Side-chain changes in a minibinder against the ribonuclease P protein

The starting design was a helical minibinder of 68 residues that rested its first and fourth helices against the protein component of ribonuclease P from Gammaproteobacteria.

Target sequence: MPVPLARFDKSRRLLKAAEFQAVFDKAHYKVGHQHFLVLATRNPLGHPRLGLVIGKKNIRRAVKRNRIKRVVRDTFRLSNPSLDSLDIIFLARKGFDTLLPSQQTTIMRDTWQRLARKVERE

Starting binder: QSPEETKRILLEGMDGVWAEHGASRSLREAVFALFRRGDATPAGYARVASQHSPEDVRALQAAFRDIQ

The predicted pose of the binder on its target:
């Protein structure tokens, strides 16, 4: 998209963070795991937004954090279209980086399916 | 886990990531104060943003990645 990103208004950027923060307050859908938490709420945008909260207090090595980001984004992108109406936050907890990448992938695929089932039932 | 515990876990995680991206303590505390007061409205967040530098606001936003 050729739209210059440098022209986005500062207050809009903070409002986006607050909207993701508000997902935590009013999360309608939740999928929990020992090593992460997924929260979601519906949005009126017609496209998904995925926020990744992967801090070094939980996952100390940057290489691991970047790999987890890639796994989460890739599995989400290939997941169920019913998730396209959601604002979603993935929060890594301690230990997710101790799993093999293949295990992370399997778990995240299952997680997106479980989220989609919750959305479809409502 | 309870709704209150879920909120605490997420706010702590977000605070840590925001701090790592360089969001000032002042901005982070102002945002959390809106949350605690129940004043986390578009107007509340806009007011907080107007009281902080563009750089600080950008740092706060940098913790999230969108799929578009």
């Amino acid at each position: 998209m050729p739209v210059p990103l440098a022209r986005f208004d500062k207050s809009r950027r903070l409002l986006k963070a607050a909207e993701f923060q508000a997902v935590f307050d009013k999360a309608h859908y939740k999928v929990g795991h020992q090593h992460f938490l997924v929260l979601a709420t519906r949005n009126p945008l017609g496209h998904p937004r995925l926020g990744l909260v992967i801090g070094k207090k939980n996952i100390r090595r940057a290489v691991k954090r970047n790999r987890i980001k890639r796994v989460v984004r890739d599995t989400f992108r290939l997941s169920n279209p019913s998730l396209d109406s959601l604002d979603i936050i993935f929060l890594a907890r301690k230990g997710f980086d101790t799993l093999l990448p293949s295990q992370q992938t399997t778990i995240m695929r299952d997680t997106w399916q479980r989220l989609a089932r919750k959305v479809e039932r409502e | 886990q309870s709704p209150e515990e879920t909120k605490r876990i997420l706010l702590e995680g977000m605070d840590g990531v925001w701090a790592e991206h360089g969001a000032s303590r002042s901005l982070r505390e102002a945002v959390f104060a809106l949350f605690r007061r129940g004043d986390a409205t578009p107007a509340g967040y806009a007011r907080v943003a107007s009281q902080h530098s563009p750089e600080d606001v950008r740092a706060l936003q940098a913790a999230f990645r969108d799929i578009q």

On binder helix 1, Thr6, Ile9, Leu10, Met14 and Val17 covered a hydrophobic patch formed by target Phe24, Leu39, Val53 and Leu91. On helix 4, Phe64 lay against target Ala17 and Phe20, and Ile67 against target Leu50 and Phe76. Every structure and binding outcome here was computed, and none was measured. Each design was made from the best one so far, called the parent.

1. Pro42Ala + Arg65Met changed two binder residues that only grazed target Leu15 and Leu50, respectively. Predicted binding was about the same, and the parent stayed. Ala42 brushed target Ala18 and Met65 found no lasting partner, suggesting that both positions were peripheral.

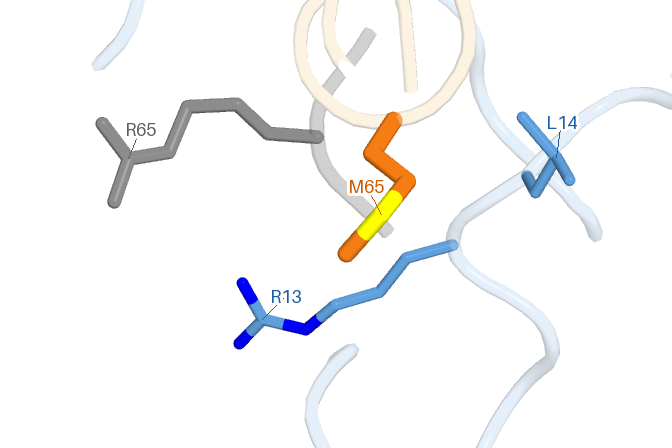
Arg65Met near target Arg13 and Leu14, with the old binder overlaid on the new pose, the old side chain gray, the new one orange and target residues blue. The close-ups each come from a single predicted structure, whose polar contacts are dashed; a bond that most other predictions lack is treated as absent in the text.

2. Gln1Lys put a positive side chain at the binder's N terminus, where glutamine had lightly touched target Lys30, Leu37 and Arg93. The prediction hardly moved. Lys1 sat near the like charge of target Arg93, but a flexible terminus can probably accommodate that.

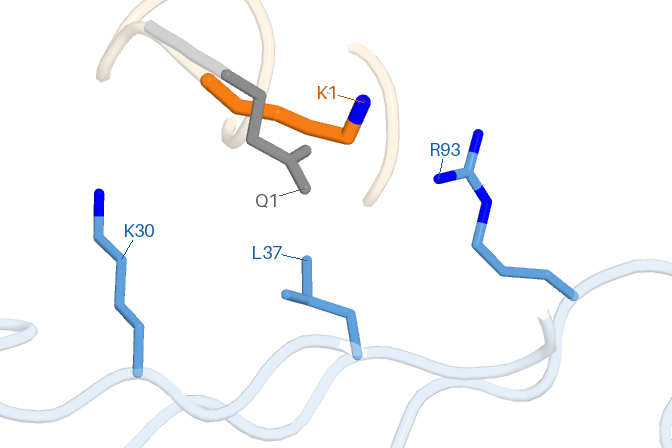
Gln1Lys beside target Lys30, Leu37 and Arg93.

3. Gln68Tyr replaced the last residue, which had skimmed target Lys16 and His47. There was no clear predicted gain or loss. Tyr68 lay against target Lys16, Phe20, Leu50 and Gly51, and its backbone hydrogen-bonded to target Arg73. Why these added contacts brought no benefit is unclear.

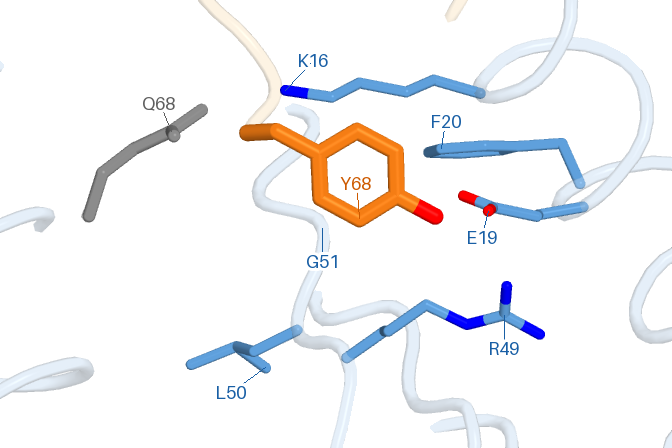
Gln68Tyr in overlay, with target Lys16, Phe20, Leu50 and Gly51.

4. In Glu20Leu + Ala46Met, the old glutamate had rested on target Lys56 and hydrogen-bonded to its backbone, while the alanine had no stable contact. The pair was predicted to impair binding. The pose shifted, Leu20 met target Lys56 and Arg65, and Met46 remained unengaged. Losing the hydrogen bond is a plausible cause, although the mutations were not separated.

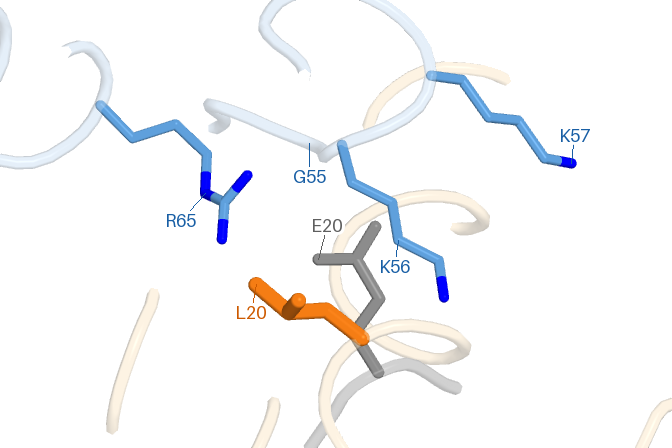
Glu20Leu beside target Gly55, Lys56, Lys57 and Arg65.

5. Met14Trp enlarged a helix 1 residue that sat on target Val53. The result was a predicted loss. No reliable pose emerged, so one can only suspect that the rigid indole did not fit where methionine had.

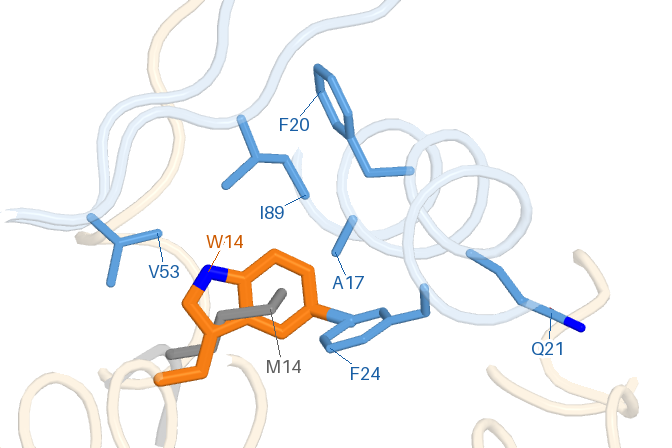
Met14Trp among target Phe20, Phe24, Val53 and Ile89.

6. Glu20Trp, made alone, replaced the carboxylate bonded to the backbone of target Lys56. Modelled binding weakened. Tryptophan leaned on target Lys56 and Arg65 without that bond, suggesting that extra packing could not substitute for it.

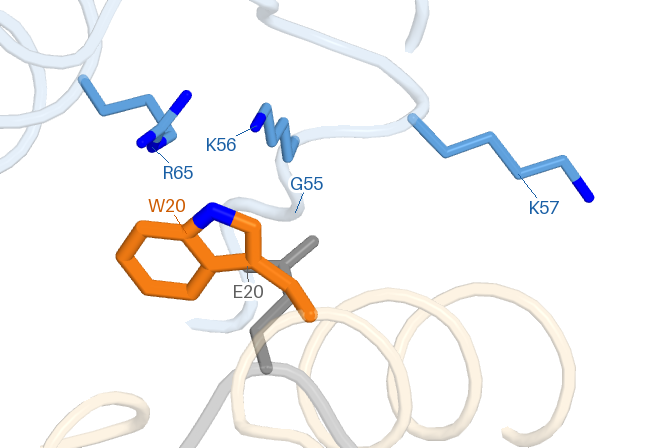
Glu20Trp beside target Lys56 and Arg65.

7. Met14Leu + Val48Tyr altered the methionine on target Val53 and a helix 3 valine with no regular partner. This gave a predicted loss. Leu14 still reached target Val53 and Tyr48 stayed free, but the binder shifted and its Glu20 lost the bond to target Lys56. Branching at position 14 may have disturbed the fit, though Tyr48 could share the blame.

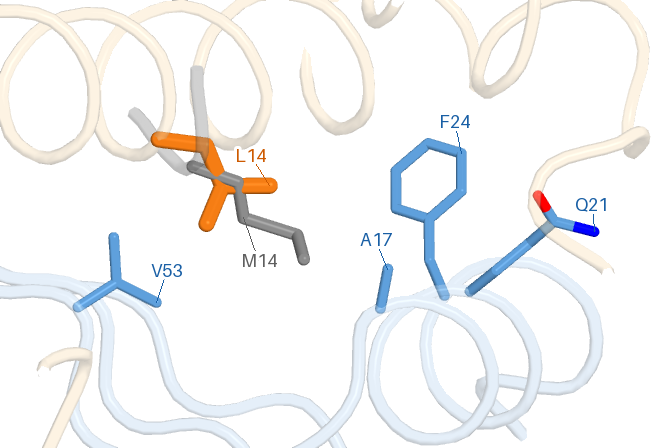
Met14Leu with target Ala17, Gln21, Phe24 and Val53.

8. Tyr45His changed a helix 3 residue in glancing contact with target Leu14. Predicted binding held level. In a shifted pose, His45 settled on target Ala17 and binder Ile67 reached target Val53, apparently to no net advantage.

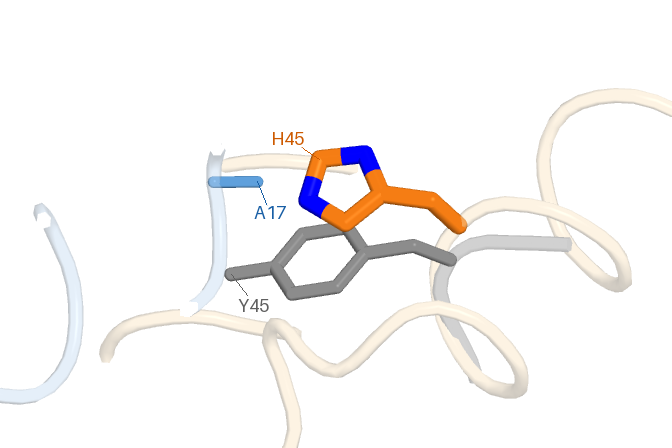
Tyr45His in overlay, next to target Ala17.

9. Arg65Ala + Asp66Glu changed helix 4 neighbors, the first grazing target Leu50 and the second resting on target Arg49. The prediction was essentially unchanged, leaving the starting design as parent. Ala65 brushed target Arg13, and Glu66 formed a salt bridge with target Lys69, perhaps only offsetting the contacts given up.

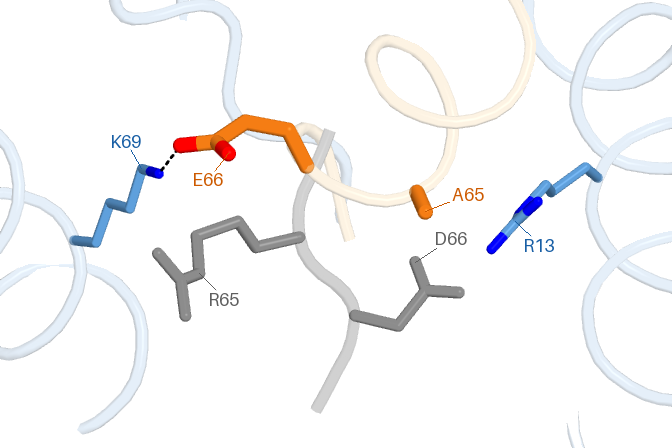
Arg65Ala + Asp66Glu in overlay, with target Arg13 and Lys69.

10. Glu20Asp shortened by one methylene the side chain that touched target Lys56 and bonded to its backbone. The predicted gain was large, and this design became the parent. Asp20 kept both interactions, while binder Met14, Tyr45 and Ile67 gained contacts with target Phe20, Ala17 and Val53, respectively. The shorter link probably let the binder seat more closely.

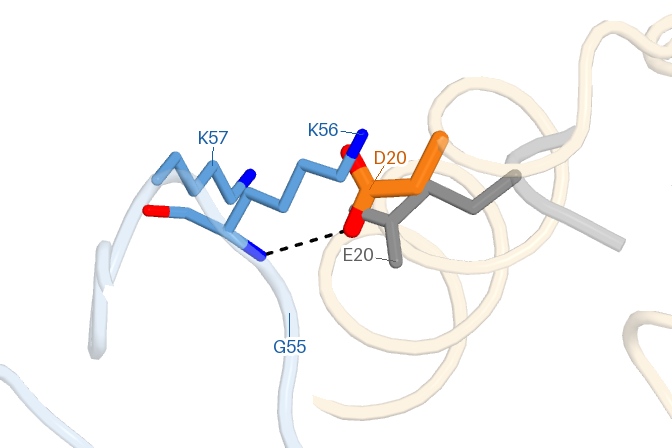
Glu20Asp beside target Gly55, Lys56 and Lys57.

11. Asp66Ala removed an aspartate that, in this parent, held target Lys69 through a salt bridge and a backbone hydrogen bond. It was predicted to impair binding. Ala66 only skimmed target Leu52 and Lys69, and binder Lys7 left target Asp25. An acid seems useful here, consistent with the earlier tolerance of glutamate.

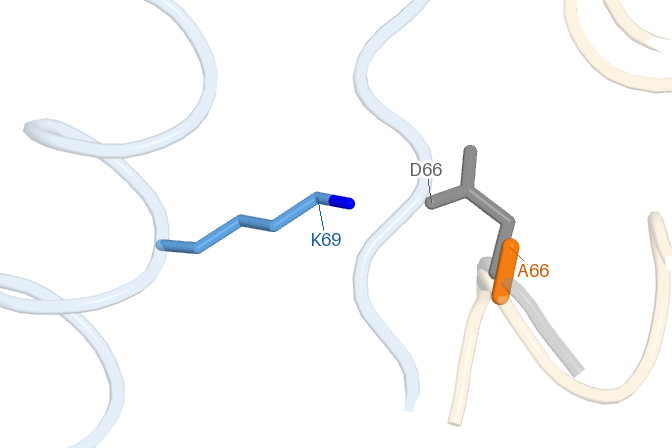
Asp66Ala opposite target Lys69.

12. Asp20Tyr put an aromatic ring in place of the acid bonded to the backbone of target Lys56. A large predicted loss followed. Tyr20 touched that lysine without the hydrogen bond, and binder Val17 and Ile67 both came off target Val53. As with leucine and tryptophan, bulk without a carboxylate appeared to suit this target loop poorly.

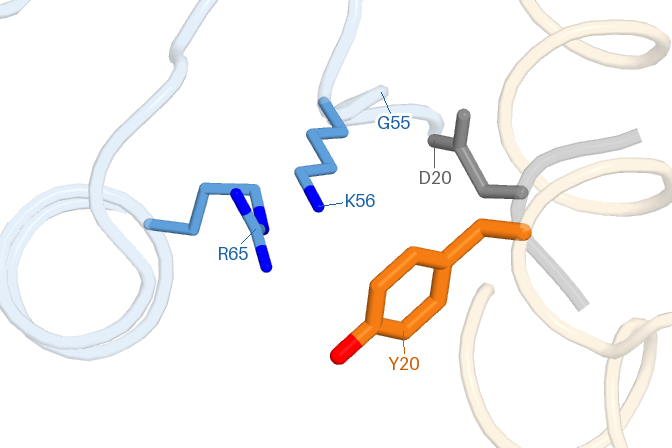
Asp20Tyr beside target Gly55, Lys56 and Arg65.

13. Ile67Met changed a residue that now contacted target Phe20, Gly51, Leu52 and Val53, with a main-chain hydrogen bond to Leu52. The mutation was predicted to improve binding and was carried forward. Met67 kept the bond and the packing on target Phe20 and Leu52, and binder Leu10 regained target Leu91. Since methionine touched less of the strand, its advantage may lie in a more adaptable shape.

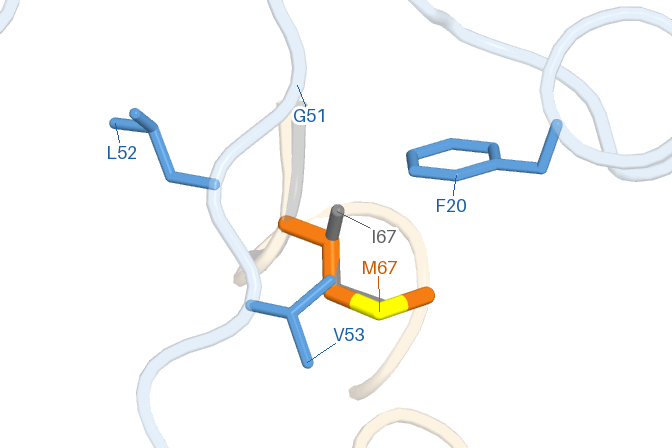
Ile67Met against target Phe20, Gly51, Leu52 and Val53.

14. Met67Val placed a short, β-branched side chain where methionine had met target Phe20 and Leu52. Predicted binding fell sharply. Val67 retained those partners and the main-chain bond, and added target Gly51, so the contacts do not explain the loss. Valine may be too short to fill the site well.

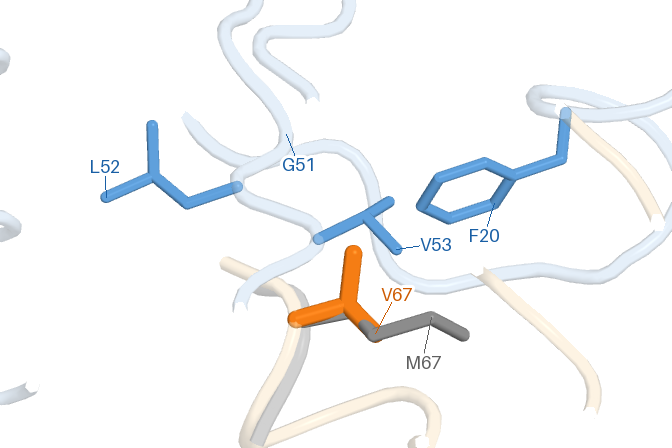
Met67Val against target Phe20, Gly51, Leu52 and Val53.

15. Phe35Gln + Phe64Met replaced two rings that shared target Ala17 and Phe20, with Phe35 of helix 2 also covering target Gln21 and Phe24. Together they produced a predicted loss. Gln35 kept only target Gln21, Met64 kept only target Ala17, and binder Ala40 lost its hold on target Gln21. Aromatic cover of this target helix probably mattered, though neither ring was tested alone.

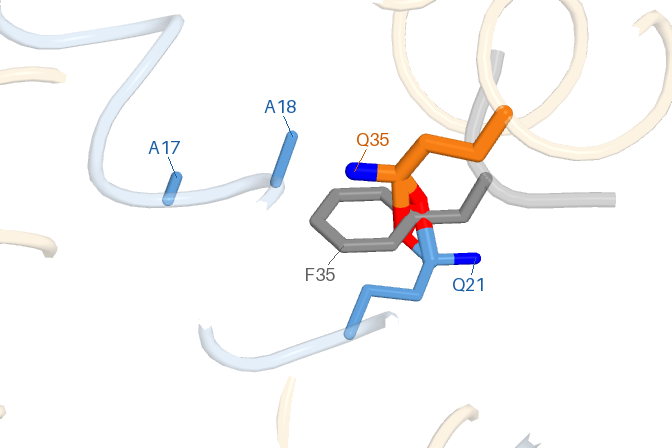
Phe35Gln in overlay, with target Ala17, Ala18 and Gln21.

16. Gly38Tyr + Ala40Trp enlarged two binder loop residues. Gly38 had grazed target Gln21, while Ala40 had made backbone hydrogen bonds to target Ala18 and Gln21. Predicted binding stayed much the same, and the parent was retained. Tyr38 met target Gln21 and Asp25, and Trp40 met target Leu14, Ala17 and Gln21. However, those hydrogen bonds disappeared and helix 1 lost contacts with the target's sheet, so the changes may have cancelled.

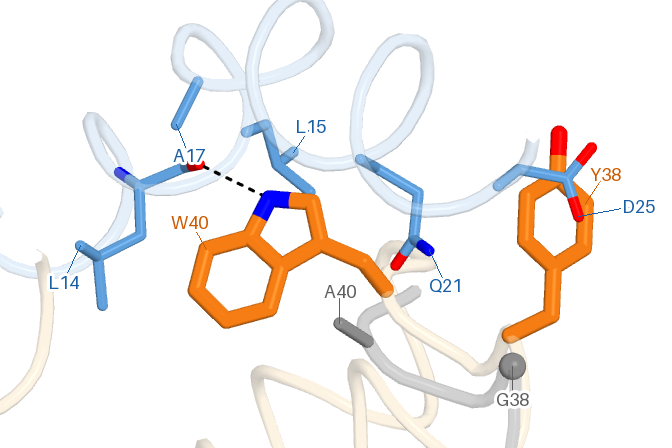
Gly38Tyr + Ala40Trp near target Leu14, Ala17, Gln21 and Asp25.

17. Lys7Arg + Met67Ile changed the lysine lying on target Phe24 and Asp25 and the methionine on target Phe20 and Leu52. The combination was predicted to impair binding. Arg7 kept target Phe24 and bonded to the backbone of Asp25, while binder Ile67 resumed its former contacts. Given the earlier comparison at position 67, isoleucine could account for the loss, leaving arginine's effect uncertain.

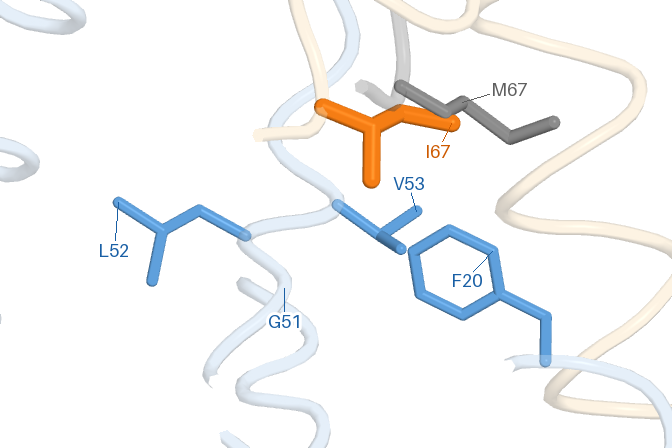
Met67Ile against target Phe20, Gly51, Leu52 and Val53.

18. Phe32Lys + Tyr45Met changed residues on helices 2 and 3, neither in steady contact with the target in this parent. The pair brought a predicted gain and was kept. Met45 settled on target Ala17, Lys32 remained outside the interface, and binder Ile9 lost target Leu91. The new packing or a more polar binder surface may have helped, but neither mutation was isolated.

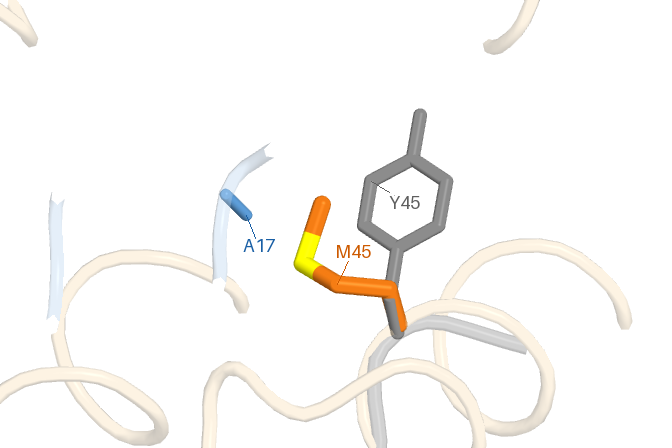
Tyr45Met next to target Ala17.

The best design overall carried Glu20Asp + Phe32Lys + Tyr45Met + Ile67Met, with a confidently modelled interface and a large predicted gain over the start.

Final binder: QSPEETKRILLEGMDGVWADHGASRSLREAVKALFRRGDATPAGMARVASQHSPEDVRALQAAFRDMQ

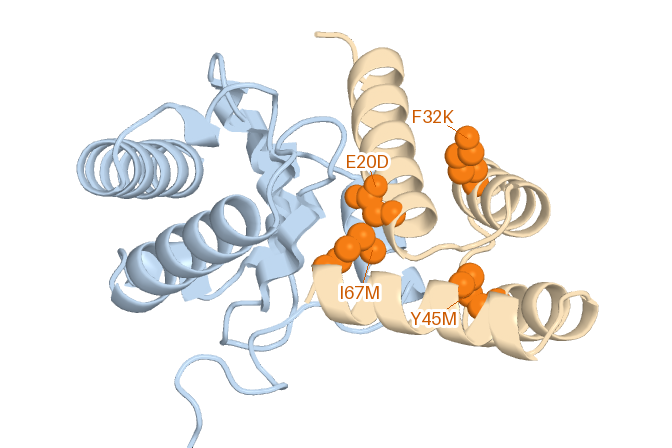
The final complex, with the target pale blue, the binder pale orange and side chains that differ from the start as orange spheres.

For this target, the predictions favor a hydrophobic center held by polar contacts at its edges. Binder Leu10, Met14 and Val17 cover the sheet around target Leu39, Val53, Ile89 and Leu91, while aromatic rings at binder positions 35 and 64 cover the helix bearing target Ala17 and Phe20. Flexible methionine is preferred at position 67, beside the main-chain bond to target Leu52, and appears to suit position 14. At the edges, they favor a short aspartate at binder position 20 for the backbone of target Lys56, and an acid at 66 for target Lys69. Binder Lys32 and Met45 are supported only as a pair. The changes to avoid are hydrophobic or aromatic residues at 20, tryptophan at 14, β-branching at 67, loss of the charge at 66, and removal of both central phenylalanines. Adding contacts with large rings at the rim gave no predicted advantage.